The binder covers a patch of an archaeal phosphoesterase formed by helices and adjoining loops. The helices supply a largely nonpolar surface with a lysine on it, while the loops add acidic and polar groups. The binder is a helical minibinder of 63 residues. All structures and outcomes described here are computational predictions, and none has been checked by experiment.

Target sequence: MLLGIIADTHDNLGAIDAALEIFRDQGVELVIHAGDLISPFAAAKFSDYQGRFKAVFGNNDGERRGLSKVVQGFEGEINDFVEFEVGGRKIAVYHGTLAGVERSLVESGRYSVVVCGHSHTPEVKYVGETQLINPGEACGYLTGKKTLVLLDTLRMVAETLEF

Starting binder sequence: SLEDEIRAEFLRIAREIMPDNGEAEYEEYFQYALFDINVMEIEDMDEIREYIIKFLNRMRRNQ

On the target, Leu13, Pro40, Phe41, Ala44, Gly66, Lys69 and Val70 lie in helices, and His10, Asp11, Ile38, Ser39, Glu63 and Tyr141 lie in loops. The binder meets them with its second and third helices and the loop between the two. Each variant is made from, and compared with, the best design so far, which is initially the starting sequence.

The first variant has methionine in place of Phe35 and phenylalanine in place of Asn62. Phe35, in the binder's second helix, rests against the target's Phe41, Ala44 and Val70. Asn62, in the third helix, hydrogen bonds to the backbone of the target's His10 and touches Tyr141. The variant ranks far lower, and no reliable bound arrangement is predicted. Losing either a rigid ring or a polar anchor could be responsible.

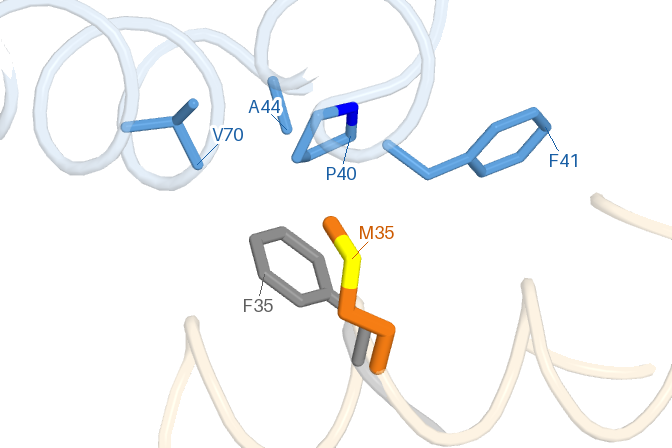
Methionine in place of Phe35 near the target's Pro40, Phe41, Ala44 and Val70, with the old side chain gray, the new one orange and target residues blue. Each close-up shows one of several predicted models, with close polar atoms joined by dashes; the text follows the consensus of the predictions, so the two can differ.

The next variant carries only asparagine in place of Asp36, a second-helix residue that lies against the target's Pro40 and Phe41 and hydrogen bonds to the Phe41 backbone. It ranks far lower, with the binder's placement left uncertain. Since the two side chains are almost the same size, the charge probably matters: a carboxylate is a stronger acceptor for a backbone NH than an amide is.

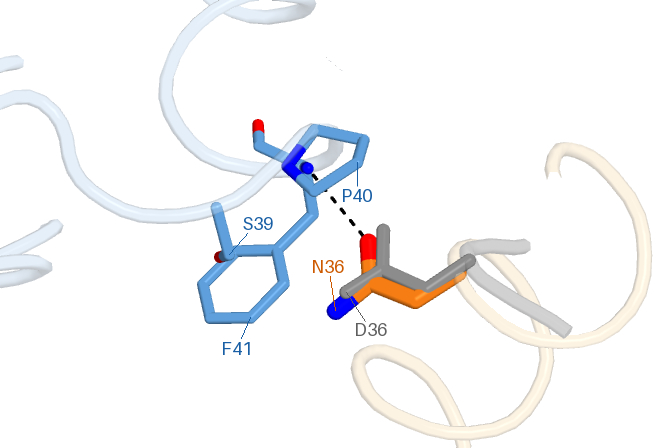
Asparagine in place of Asp36, with the target's Ser39, Pro40 and Phe41.

Another variant puts isoleucine in place of Phe35, the ring that contacts the target's Phe41, Ala44 and Val70. This single mutation ranks far lower and yields no dependable model of the complex. Being hydrophobic is evidently not enough here, perhaps because a short, branched side chain cannot cover the same surface as a flat ring.

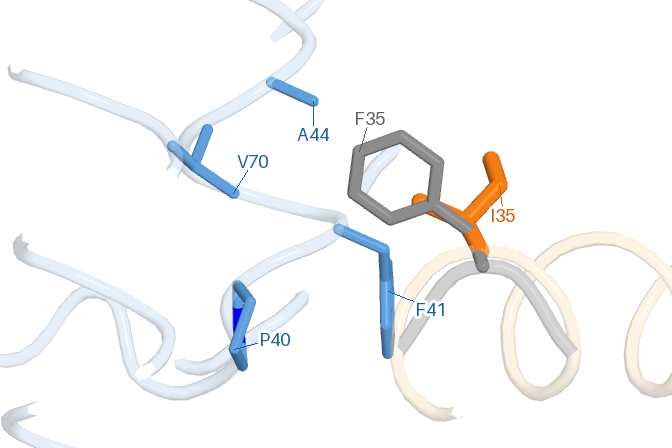
Isoleucine in place of Phe35, beside the target's Pro40, Phe41, Ala44 and Val70.

Leucine in place of Phe35 is then combined with asparagine in place of Glu41. The first mutation alters the same nonpolar contact, and the second a binder loop residue that forms a salt bridge with the target's Lys69. The pair ranks far lower, again without a settled binding geometry. This agrees with a need for an aromatic ring at position 35, although removing the charge may contribute.

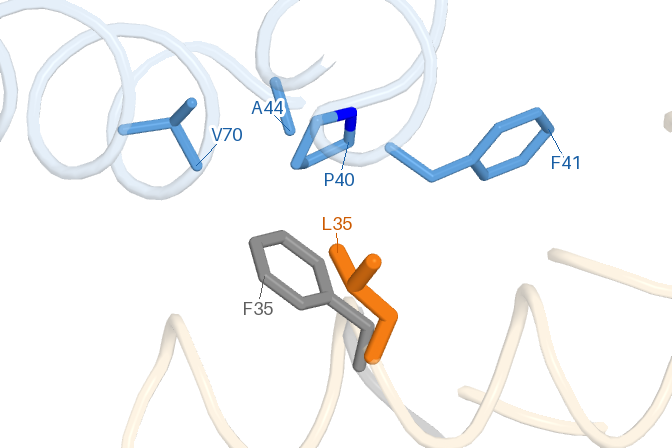
Leucine in place of Phe35, shown with the target's Pro40, Phe41, Ala44 and Val70.

The same positions next receive tyrosine in place of Phe35 and leucine in place of Glu41, the binder's partners for the nonpolar patch and for Lys69, respectively. This variant ranks lower, though by less than the earlier ones. Tyr35 keeps the contacts with the target's Phe41, Ala44 and Val70, whereas Leu41 only grazes Lys69. Retaining a ring seems to preserve the binding geometry, and the cost may come from the lost salt bridge, the added hydroxyl or both.

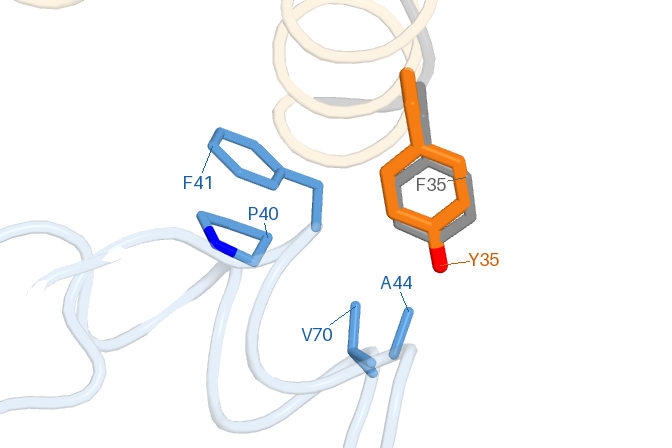
Tyrosine in place of Phe35, next to the target's Pro40, Phe41, Ala44 and Val70.

Isoleucine in place of Glu25 and serine in place of Asp36 both fall in the binder's second helix. Glu25 has no persistent contact with the target, while Asp36 makes the hydrogen bond to the Phe41 backbone. The result ranks far lower, and the binder cannot be positioned with any certainty. Given the asparagine result, losing the carboxylate at position 36 is the likelier cause, though an effect of Ile25 is not excluded.

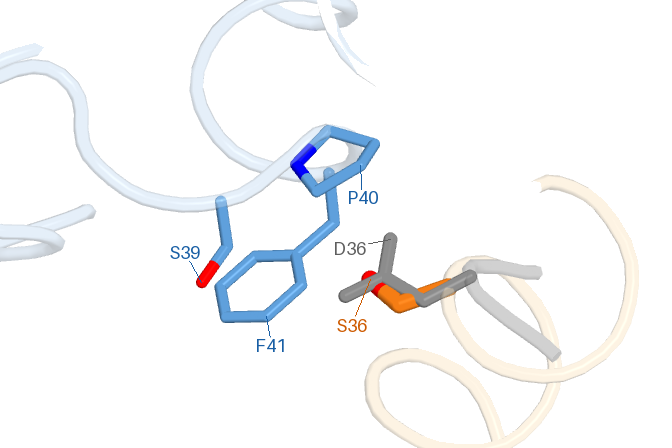
Serine in place of Asp36, with the target's Ser39, Pro40 and Phe41.

The following variant has phenylalanine in place of Val39 and valine in place of Arg58. Val39, in the second helix, sits against the target's Gly66, Lys69 and Val70, and its backbone hydrogen bonds to Lys69. Arg58, in the third, forms a salt bridge with the target's Asp11 and a hydrogen bond with Ser39. This combination ranks far lower and gives no trustworthy complex. A large ring may crowd the target helix, and valine cannot replace the arginine's polar bonds, but the two effects are not separated.

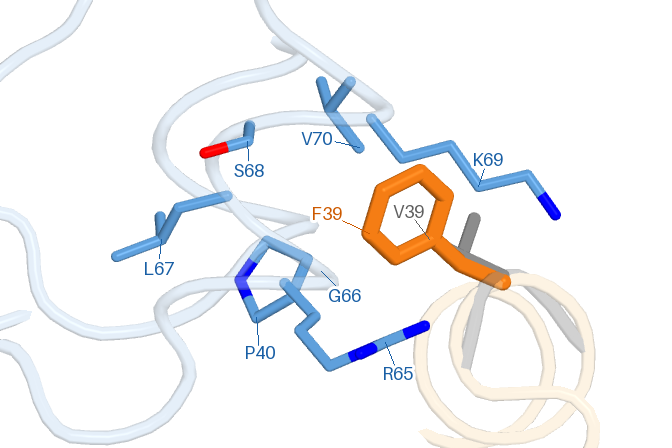
Phenylalanine in place of Val39, laid onto the earlier design's pose, with target residues including Pro40, Gly66, Lys69 and Val70.

In the third helix, alanine in place of Lys54 accompanies isoleucine in place of Met59. Lys54 forms a salt bridge with the target's Glu63, and Met59 lightly brushes Asp11 and Phe41. The variant ranks lower. Neither new residue stays in contact with the target, and the missing salt bridge is the more plausible explanation because Met59 contributes so little contact.

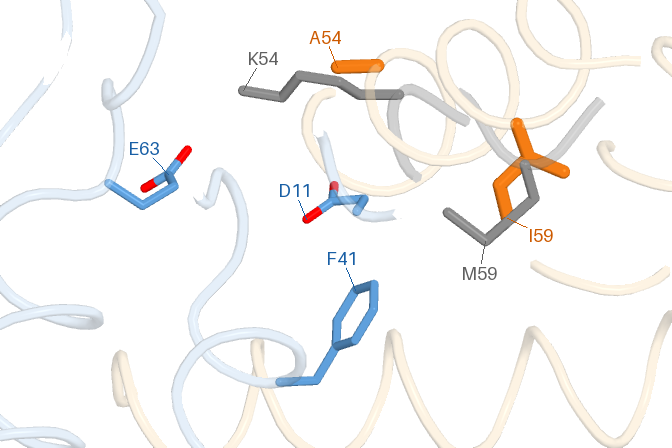
Isoleucine in place of Met59 and alanine in place of Lys54, with the target's Asp11, Phe41 and Glu63.

Histidine in place of Tyr32 is paired with phenylalanine in place of Arg58. Tyr32, in the second helix, leans on the target's Leu13 and Phe41, and Arg58 binds Asp11 and Ser39. Together the mutations rank far lower, leaving the mode of binding unresolved. They put a more polar ring against nonpolar residues and a nonpolar ring against a carboxylate, and either mismatch could be costly.

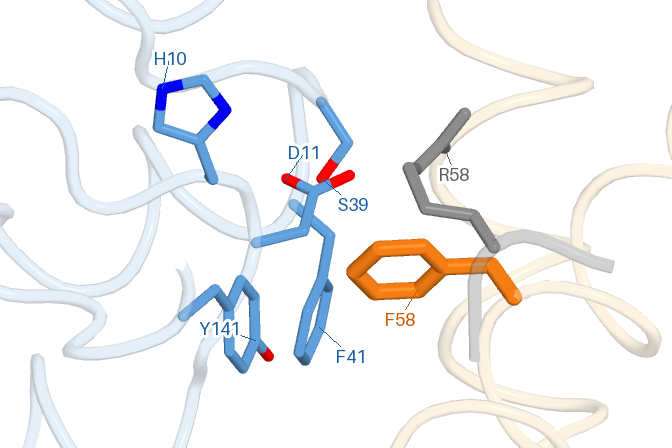
Phenylalanine in place of Arg58, among the target's His10, Asp11, Ser39, Phe41 and Tyr141.

A further variant has arginine in place of Leu2 and leucine in place of Tyr32. Leu2, in the first helix, does not engage the target, whereas Tyr32 contacts Leu13 and Phe41. It ranks higher and becomes the best design so far, so both mutations are carried forward. Leu32 keeps the same partners, and Arg2 stays clear of the interface. A compact, wholly nonpolar side chain may suit this spot better than tyrosine, although Arg2 could be helping indirectly.

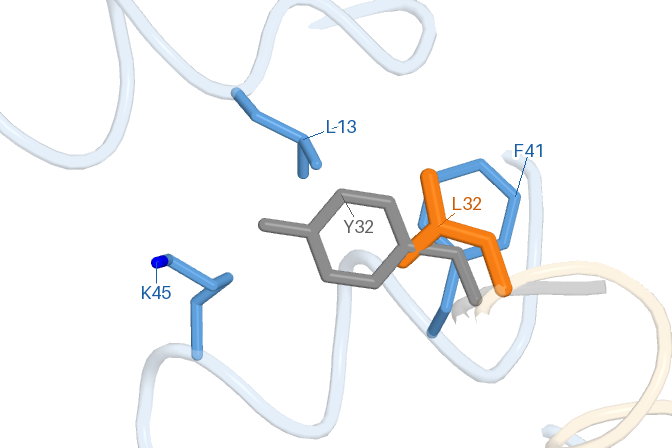
Leucine in place of Tyr32, with the target's Leu13, Phe41 and Lys45.

On this background come histidine in place of Tyr51 and histidine in place of Arg58, both in the third helix. Tyr51 touches the target's Glu63, and Arg58 is bonded to Asp11 and Ser39. The variant ranks about level with the best design so far and is not kept. His51 loses contact with the target, and the binder's Asn62 loses its hydrogen bond to the His10 backbone, but His58 hydrogen bonds to Asp11. Keeping a polar partner for Asp11 may be what makes these losses tolerable.

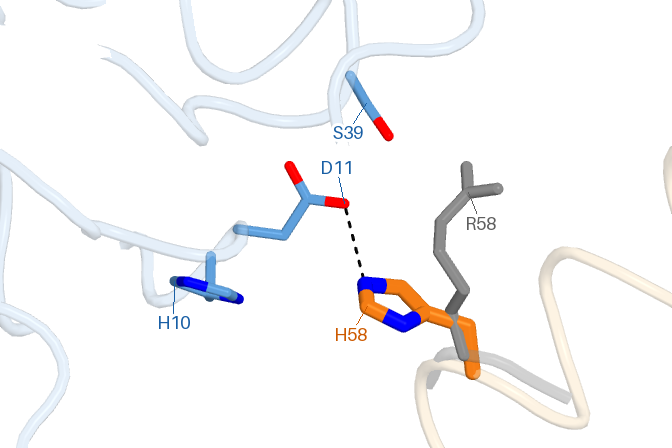
Histidine in place of Arg58, near the target's His10, Asp11 and Ser39.

Threonine in place of Ile53 and arginine in place of Lys54 alter neighbors in the third helix. Ile53 makes no lasting contact with the target, while Lys54 pairs with Glu63. This variant ranks higher, and both mutations pass into the best design so far. Arg54 maintains the salt bridge, and Thr53 remains out of contact. Arginine's broad guanidinium group may hold the carboxylate more favorably, but the gain cannot be assigned to either mutation alone.

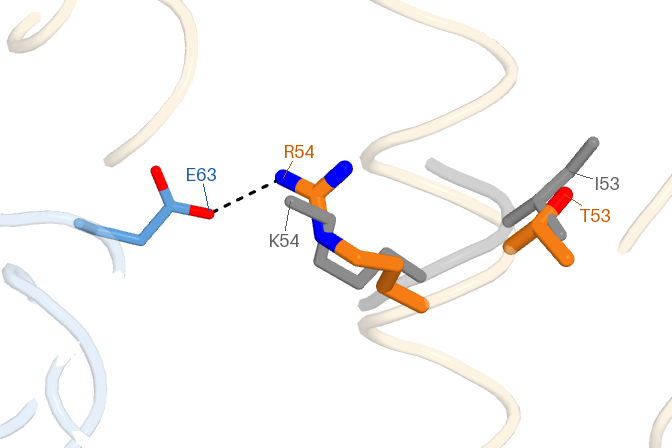
Arginine in place of Lys54 and threonine in place of Ile53, with the target's Glu63.

Alanine in place of Leu32 shortens the side chain that now meets the target's Leu13 and Phe41. The design ranks lower. Ala32 still touches Phe41 but no longer reaches Leu13. Elsewhere, the binder's Phe55 loses its contact with the target's Phe41, and Arg58 its hydrogen bond to Ser39. Enough nonpolar bulk at position 32 therefore seems to help seat the third helix as well.

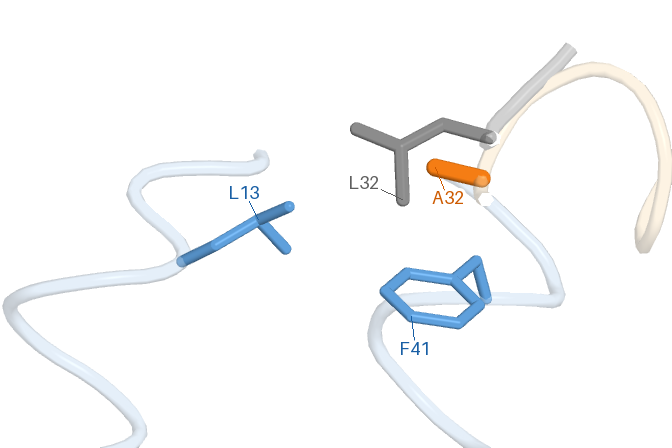
Alanine in place of Leu32, beside the target's Leu13 and Phe41.

Threonine in place of Arg58 changes only the binder's partner for Asp11 and Ser39. It ranks far lower. Thr58 has no stable contact with the target, the binder's Met40 comes away from Gly66, and Asn62 no longer bonds to the His10 backbone. Threonine is polar but apparently too short to reach Asp11, as arginine and histidine do.

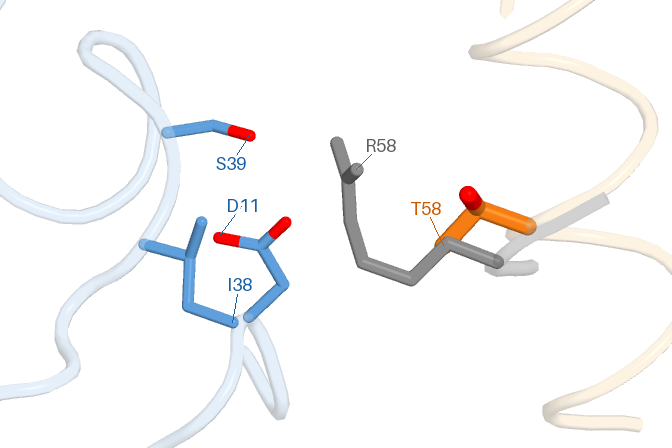
Threonine in place of Arg58, with the target's Asp11, Ile38 and Ser39.

Isoleucine in place of Arg58 is then joined by valine in place of Asn62. The old residues bond to the target's Asp11 and Ser39 and to the His10 backbone, respectively, and Asn62 also touches Tyr141. Here the design ranks far lower. Ile58 makes only glancing contact with Asp11, and Val62 retains the Tyr141 contact without the hydrogen bond. In light of the threonine result, leaving Asp11 unpaired could account for much of the drop.

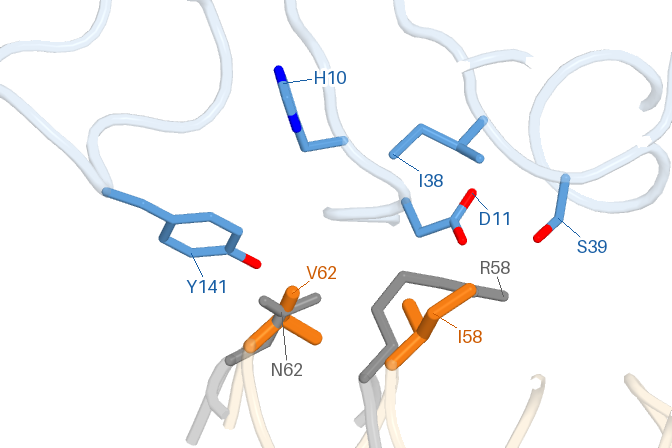
Valine in place of Asn62 and isoleucine in place of Arg58, with the target's His10, Asp11, Ile38, Ser39 and Tyr141.

Leucine in place of Phe55 modifies a third-helix residue that lies against the target's Phe41. The variant ranks higher, and the mutation is retained. Leu55 preserves that contact, although the binder's Asn62 gives up its hydrogen bond to the His10 backbone. The contacts do not explain the gain, but the smaller side chain may fit more easily beside the target's ring.

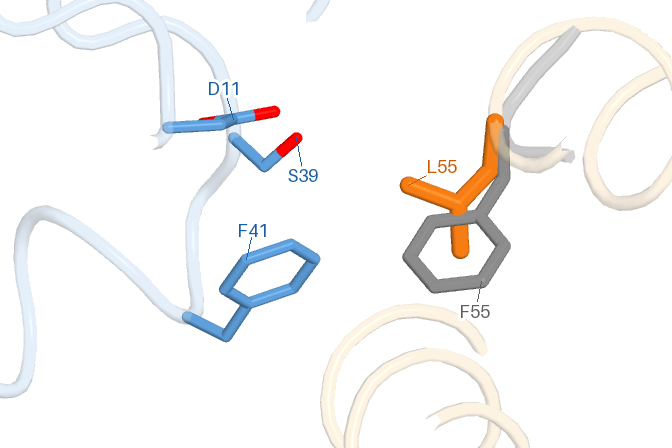
Leucine in place of Phe55, near the target's Asp11, Ser39 and Phe41.

This last variant is the best design overall. It ranks far higher than the starting design and has a confidently predicted interface. It carries arginine in place of Leu2, leucine in place of Tyr32, threonine in place of Ile53, arginine in place of Lys54 and leucine in place of Phe55.

Final binder sequence: SREDEIRAEFLRIAREIMPDNGEAEYEEYFQLALFDINVMEIEDMDEIREYITRLLNRMRRNQ

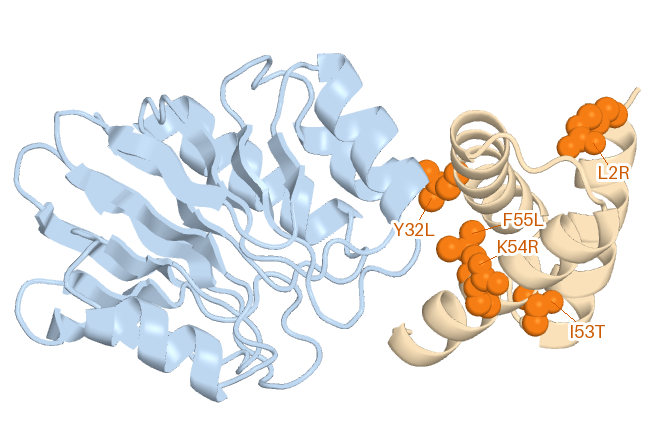
The whole final complex, with the target pale blue, the binder pale orange and the side chains that differ from the start shown as orange spheres.

The predictions favor a binder that surrounds the target's Phe41 with nonpolar side chains of the right shape. Binder position 35 calls for an aromatic ring, with phenylalanine the best supported, that also covers Ala44 and Val70. Leucine suits positions 32 and 55, and position 36 needs aspartate to hydrogen bond to the Phe41 backbone.

Around this center, the models favor complementary charges. Arginine at binder position 58 pairs with Asp11, with histidine a possible substitute, and arginine at 54 pairs with Glu63. Glutamate at 41 and valine at 39 are best kept beside the target's Lys69, although neither is varied alone. The hydrogen bond from Asn62 appears dispensable. The changes to avoid are an aliphatic side chain at 35, a neutral one at 36, alanine at 32, and a short or nonpolar residue at 58 that leaves Asp11 without a partner.